Designing a nanobody against a (2Fe-2S) ferredoxin domain

A tyrosine sits on a helix, among polar and charged neighbours, in the target, a (2Fe-2S) ferredoxin domain-containing protein from Pseudobdellovibrionaceae. That helix and the nearby strands form the site. Every structure and binding outcome here is computed rather than measured.

Target: MLKNYNPKFTKGSLFICTKCGKDFSDPKPERAEKLKSDLRSDLKEIDAHKKIRVMTSGCLGLCQKDEQTFAYYPNYGEMEMLSTSDDFKTAKSDILTYIKTKL

Starting nanobody: QVQLVESGGGLVQAGGSLRLSCAASGFTSSILSMAWYRQAPGKEREWVAAIITGDGDTRYADSVKGRFTISRDNAKNTVYLQMNSLKPEDTAVYYCNVLTTNSRGRILRYWGQGTQVTVSA

In silico complex, binder last:
């Protein structure tokens, strides 16, 4: 029997592409995991860690040179595919700002 | 073409007030946030205040909390910084910053030219 459960994260899920960092001109194979870890911590500080779950994913089907791609899947509505800088500090700041517009 | 124009800077005595404005034009995509930064001579540019467009959430640096207020006129894509109880330490060039997306979903940052604020003792 198929059971339907309520979503654990009340707004949606955000996936950071793991392939992007590996393909940077200056490769950063751990980039997506570091972004996930730091963003989860930032969201916990503002009590938003149970609203949007940050995860990593393999290739999201959009590869842009020296850009960090991520996707947002809201619980309701259409998904969005976005990209940001290959700079860690900039990428983290941009993704966090984007998440805040969805809260 | 994207354009950010700051205004409202000037010379003011300590304890005084100024209101900065930043008019944003030429944006074809959603604005994610509007913010103010400042840079004093010989120092790195530092963040002052931001407003997030989704819920209108405002954030402030500790050094300005309670004295500065950021606000936005959504109809005009204009952000304001009301600066009260000004101190000589607030002397800096103040820069407007806009975070937006282009049509392909790339997140971009834009900066204004800056406006000088000078607070005399």
């Amino acid at each position: 029997m198929l059971k339907n459960y309520n979503p654990k994260f009340t707004k949606g899920s955000l996936f950071i592409c793991t392939k992007c960092g590996k393909d940077f001109s200056d490769p950063k194979p751990e980039r997506a995991e570091k972004l996930k870890s730091d963003l989860r911590s930032d969201l916990k500080e503002i009590d938003a860690h149970k609203k949007i779950r940050v995860m990593t994913s393999g290739c999201l089907g959009l590869c842009q040179k020296d850009e960090q791609t991520f996707a947002y899947y809201p619980n309701y509505g259409e998904m969005e595919m976005l990209s940001t800088s290959d700079d860690f500090k900039t990428a983290k700041s941009d993704i966090l700002t984007y998440i805040k517009t969805k809260l | 073409q994207v354009q950010l124009v700051e205004s409202g800077g000037g010379l003011v005595q300590a304890g005084g007030s100024l209101r900065l404005s930043c008019a944003a034009s030429g944006f074809t995509s959603s604005i994610l946030s509007m913010a103010w930064y400042r840079q004093a001579p010989g120092k790195e540019r530092e963040w002052v205040a931001a407003i997030i467009t989704g819920d209108g959430d405002t954030r402030y640096a500790d050094s300005v909390k309670g004295r500065f207020t950021i606000s936005r006129d959504n109809a005009k894509n204009t952000v304001y910084l009301q600066m009260n109880s000004l101190k000589p330490e607030d002397t800096a060039v103040y820069y407007c910053n806009v975070l937006t997306t282009n049509s392909r979903g790339r997140i971009l940052r834009y900066w204004g030219q800056g406006t000088q604020v000078t607070v005399s003792a």

Numbering runs sequentially along each chain, without an antibody scheme. Swaps are always in the binder, and each mutant is built on and compared with the template, the best design so far.

1. How do lysine in place of Arg59 and alanine in place of Arg109 affect affinity? Predicted affinity decreases. In the template, Arg109 in CDR3 forms a salt bridge with the target's Asp94 and a hydrogen bond with its Ser93, neither possible for alanine's side chain. Lysine preserves CDR2's positive charge near the target's Lys100. The mutant has no reliable pose.

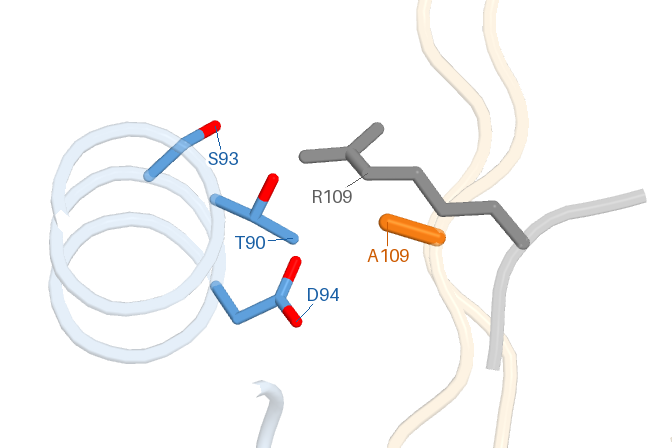
Alanine in place of Arg109 near target Ser93 and Asp94, with the old side chain gray, the new one orange and target residues blue. The close-ups each come from a single predicted structure, whose polar contacts are dashed; the text counts only contacts that most of the models share.

2. Would glutamate in place of Gly54 and leucine in place of Ile107 be worth keeping? No, predicted binding declines. Gly54 in CDR2 only grazes the target's Thr101, while Ile107 in CDR3 rests against its Phe70, Thr84 and Asp94. The mutant cannot be placed confidently. Added bulk and charge at 54 may be responsible, but neither swap is isolated.

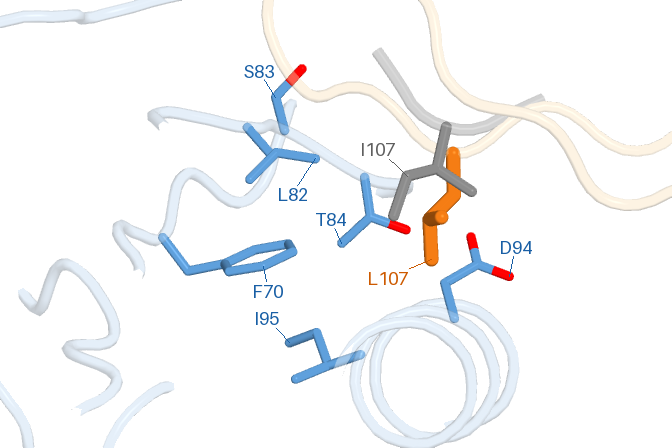
Leucine in place of Ile107, overlaid on the template's pose, near target Phe70, Leu82 and Asp94.

3. Is it true that phenylalanine in place of Leu99 and lysine in place of Arg106 leave binding unaffected? No, predicted binding rises sharply. Leu99 in CDR3 meets the target's Asp94 and Thr97; the larger ring also reaches its Tyr98 and Thr101, plausibly covering more of the helix. Lys106 retains the salt bridge to target Glu67, and binder Arg59 and Arg109 gain hydrogen bonds. Credit belongs to the pair, and this mutant becomes the template.

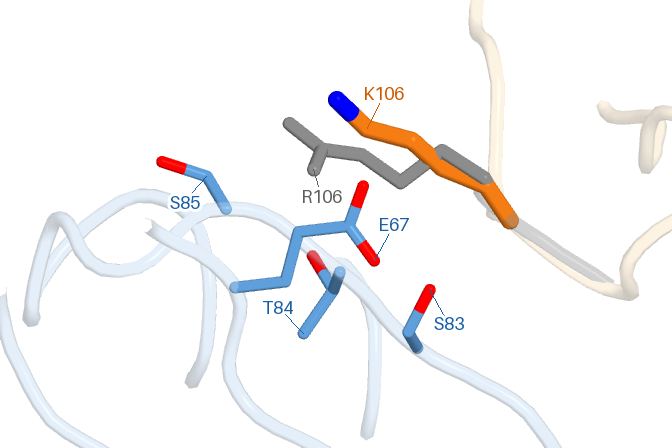
Lysine in place of Arg106 near target Glu67, Ser83 and Thr84.

4. What verdict suits tyrosine in place of Phe99 and glutamine in place of Gly105? Very unfavourable; predicted binding falls steeply. Phe99 lies against the target's helix, and Gly105 in CDR3 makes a backbone hydrogen bond with its Ser83. No dependable pose emerges. A hydroxyl may be costly to bury, or a side chain at 105 may disturb the loop.

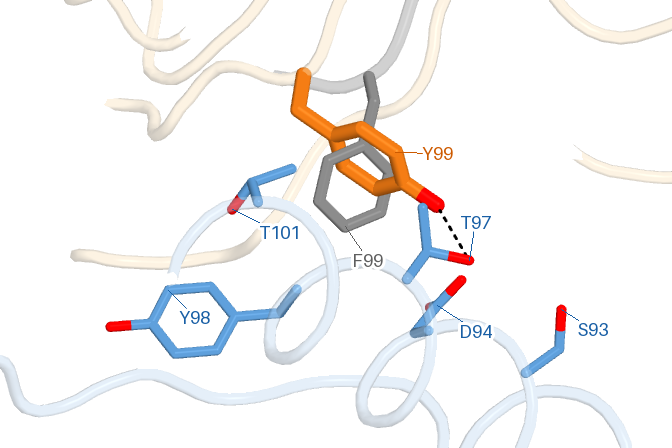
Tyrosine in place of Phe99 near target Asp94, Thr97 and Tyr98.

5. What do leucine in place of Arg59 and lysine in place of Ile107 do to affinity? Predicted affinity decreases greatly. Leucine cannot reproduce Arg59's hydrogen bond to the backbone of target Lys100. Lysine brings a charge where Ile107 meets the target's Phe70, probably a poor match for that nonpolar surface. The mutant's position is uncertain.

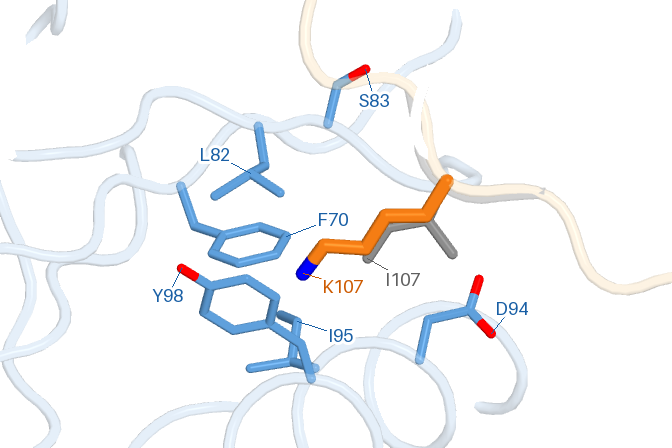
Lysine in place of Ile107, overlaid on the template's pose, near target Phe70, Leu82 and Tyr98.

6. If arginine in place of Lys106 and threonine in place of Arg109 were adopted, would binding benefit? Not especially; predicted binding barely changes. Arg106 keeps the salt bridge to target Glu67 and adds a hydrogen bond to the backbone of target Thr84. Short Thr109 gives up arginine's links to the target's Ser93, Asp94 and Thr97. Gain and loss may cancel, and the template stays.

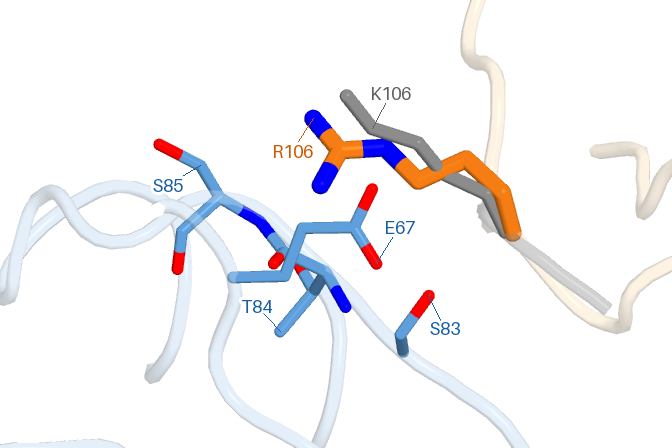
Arginine in place of Lys106 near target Glu67 and Thr84.

7. Do phenylalanine in place of Leu32 and asparagine in place of Ser33 leave binding untouched? No, predicted binding drops heavily. In CDR1, Leu32 leans on the target's Tyr98 and Ser33 brushes its Thr101. A rigid ring may fit poorly where leucine sits, but without a trustworthy pose the cause remains open.

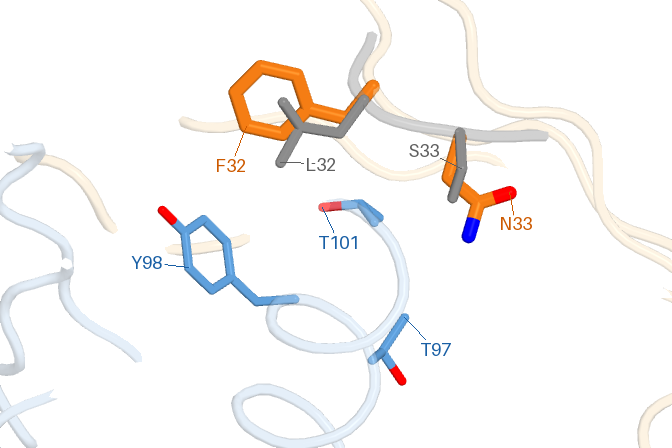
Phenylalanine in place of Leu32 and asparagine in place of Ser33, overlaid on the template's pose, near target Tyr98 and Thr101.

8. How would you judge glutamate in place of Ser33 and lysine in place of the binder's Thr101? Favourable; predicted binding goes up. The CDR3 threonine hardly reaches the target's Leu82, whereas the long, positive lysine forms a salt bridge with its Glu80. Glu33 only skims the helix, so the bridge is the likelier, though unproven, explanation. Both swaps enter the template.

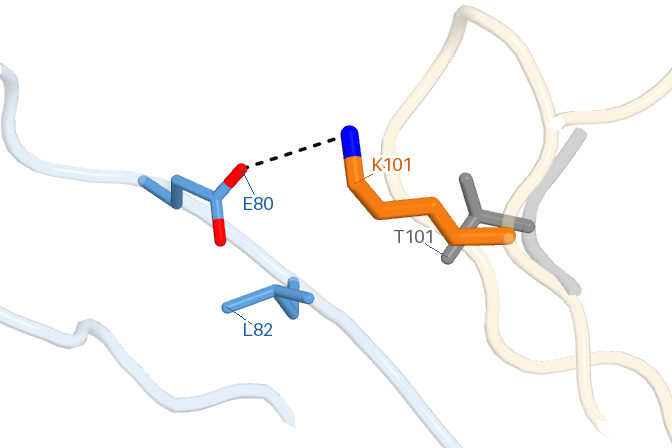
Lysine in place of binder Thr101 near target Glu80 and Leu82.

9. How does affinity respond to tyrosine in place of Leu32 and arginine in place of Lys101? Predicted affinity decreases sharply. Arginine keeps the charge that pairs with target Glu80 but has a broader tip, and tyrosine puts another ring beside target Tyr98. Either shape could be a poor fit; no convincing pose is found.

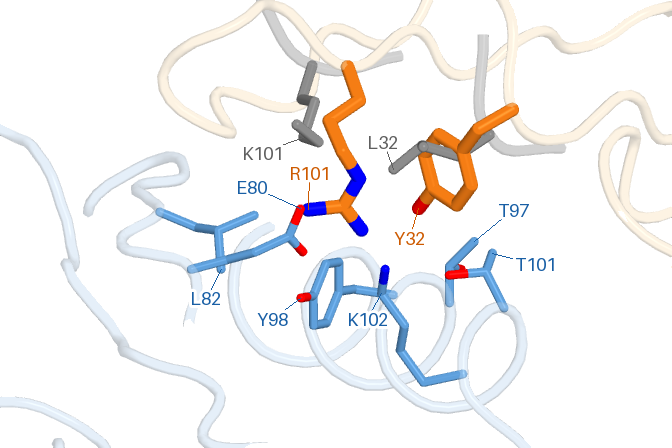
Tyrosine in place of Leu32 and arginine in place of Lys101, overlaid on the template's pose, near target Glu80 and Tyr98.

10. Are alanine in place of Leu32 and tyrosine in place of Phe99 worth adopting? No, predicted binding declines steeply. Both original residues touch the target's Tyr98. Alanine removes nonpolar surface and tyrosine adds a polar group, which together may spoil this patch. The mutant lacks a well-defined pose.

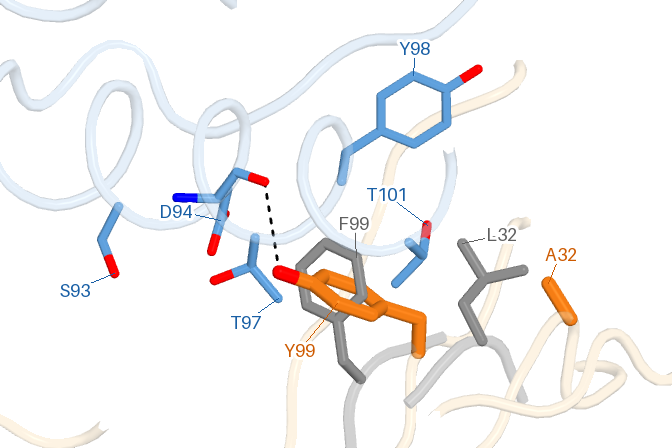
Alanine in place of Leu32 and tyrosine in place of Phe99 near target Thr97 and Tyr98.

11. Is binding indifferent to threonine in place of Ile52 and leucine in place of Ile107? No, predicted binding rises. Thr52 in CDR2 maintains contact with the target's Thr101. Leu107 keeps target Phe70 and Asp94 but exchanges Thr84 for Leu82 and Tyr98, suggesting a better nonpolar fit. Leucine also appears in mutant 2, so its partner swap or template seems to matter. Both swaps are carried forward.

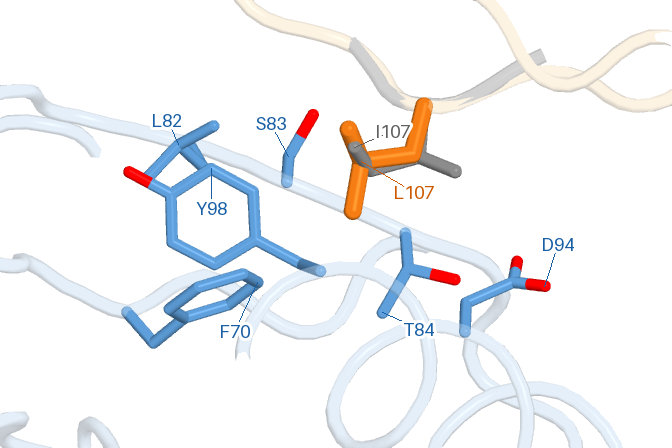
Leucine in place of Ile107 near target Phe70, Leu82 and Tyr98.

12. What is the verdict on tyrosine in place of Arg59 and tryptophan in place of Gly105? Very unfavourable; predicted binding goes far down. Tyr59 largely loses arginine's contact with target Lys100. Trp105 preserves the backbone bond to target Ser83 and adds contact with Glu80 and Leu82 there. The contacts do not readily explain so large a fall.

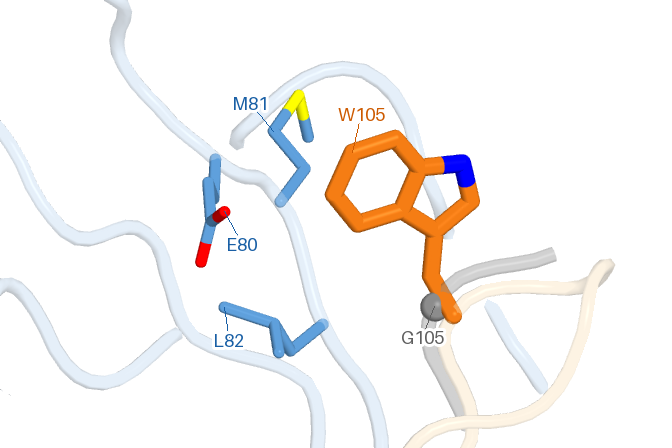
Tryptophan in place of Gly105 near target Glu80 and Leu82.

13. What effect do tyrosine in place of Thr52 and arginine in place of Lys101 have on affinity? Predicted affinity decreases greatly. Tyr52 touches the target's Lys100 as well as its Thr101, and Arg101 retains lysine's contacts with target Glu80 and Leu82. These contacts leave the loss unexplained.

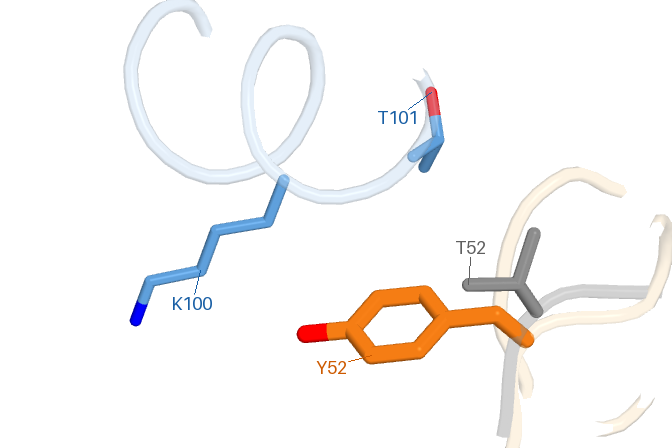
Tyrosine in place of Thr52 near target Lys100 and Thr101.

14. Would phenylalanine in place of Leu32 and valine in place of Leu107 be worth retaining? No, predicted binding declines sharply. Leu32 now only brushes the helix, while Leu107 nestles among the target's Phe70, Leu82, Asp94 and Tyr98. Shorter valine may underfill that space, or the ring at 32 may intrude. The pose is unresolved.

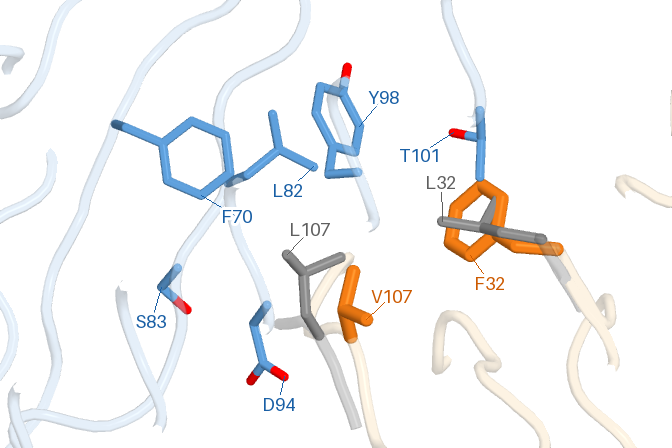
Phenylalanine in place of Leu32 and valine in place of Leu107, overlaid on the template's pose, near target Phe70, Leu82 and Tyr98.

15. Is it true that tyrosines in place of Arg59 and Phe99 make no difference? No, predicted binding drops steeply. Arg59 lies against the target's Lys100, and Phe99 against its Asp94, Thr97 and Tyr98. No credible pose results. The recurring loss with Tyr99 suggests an unwelcome hydroxyl, although Tyr59 also accompanies a loss in mutant 12.

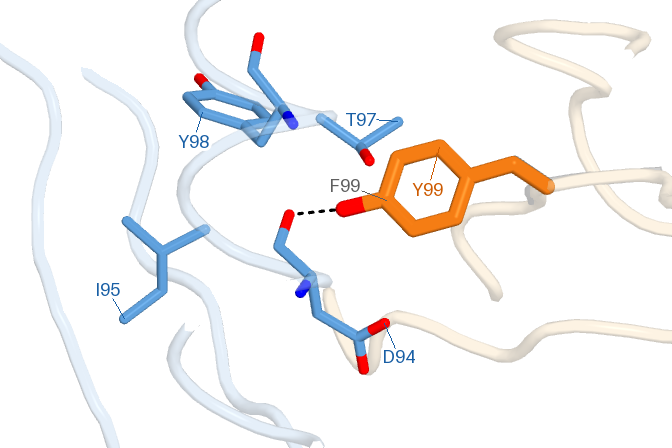
Tyrosine in place of Phe99 near target Asp94, Thr97 and Tyr98.

16. How do histidine in place of Arg59 and phenylalanine in place of Arg104 rate? Very unfavourably; predicted binding goes far down. Arg59 reaches target Lys100, and Arg104 in CDR3 forms a salt bridge with target Glu67. Neither replacement holds a lasting contact, so lost reach and charge are plausible causes.

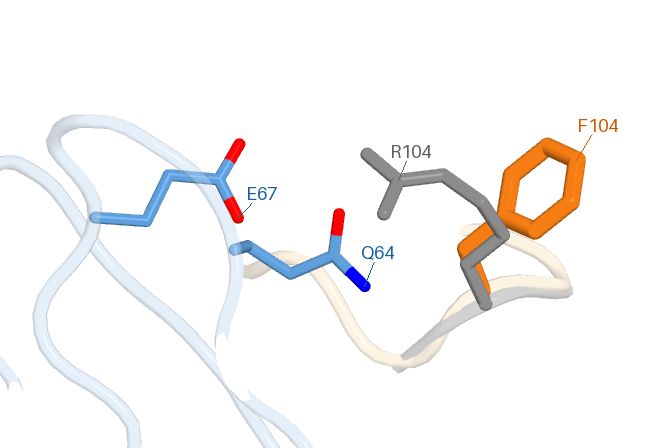
Phenylalanine in place of Arg104 near target Gln64 and Glu67.

The best design overall is mutant 11, which carries Glu33, Thr52, Phe99, Lys101, Lys106 and Leu107. Its interface is confidently modelled, and its predicted binding far exceeds that of the starting nanobody.

Final nanobody: QVQLVESGGGLVQAGGSLRLSCAASGFTSSILEMAWYRQAPGKEREWVAAITTGDGDTRYADSVKGRFTISRDNAKNTVYLQMNSLKPEDTAVYYCNVFTKNSRGKLLRYWGQGTQVTVSA

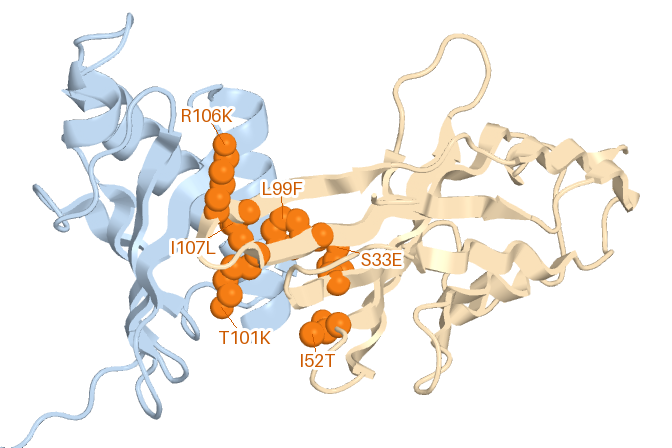
The final complex, with the target pale blue, the binder pale orange and side chains that differ from the start as orange spheres.

The predictions favour a CDR3 with a nonpolar centre and positive edges. Binder Phe99 covers the target's helix, and Leu107 fits among its Phe70, Leu82 and Tyr98. The backbone at binder 105 and 107 bonds to target Ser83. Long positive side chains meet the target's acids: Lys101 at Glu80, Arg104 and Lys106 at Glu67, and Arg109 at Asp94, though Arg106 with Thr109 does about as well. In CDR2, Thr52 and Arg59 support the helix contact.

The predictions disfavour tyrosine at binder positions 52 and 99, arginine at 101, lysine or valine at 107, and the tested replacements of Leu32, Arg59, Arg104 and Gly105. Because every swap comes with a partner, these preferences remain inferences.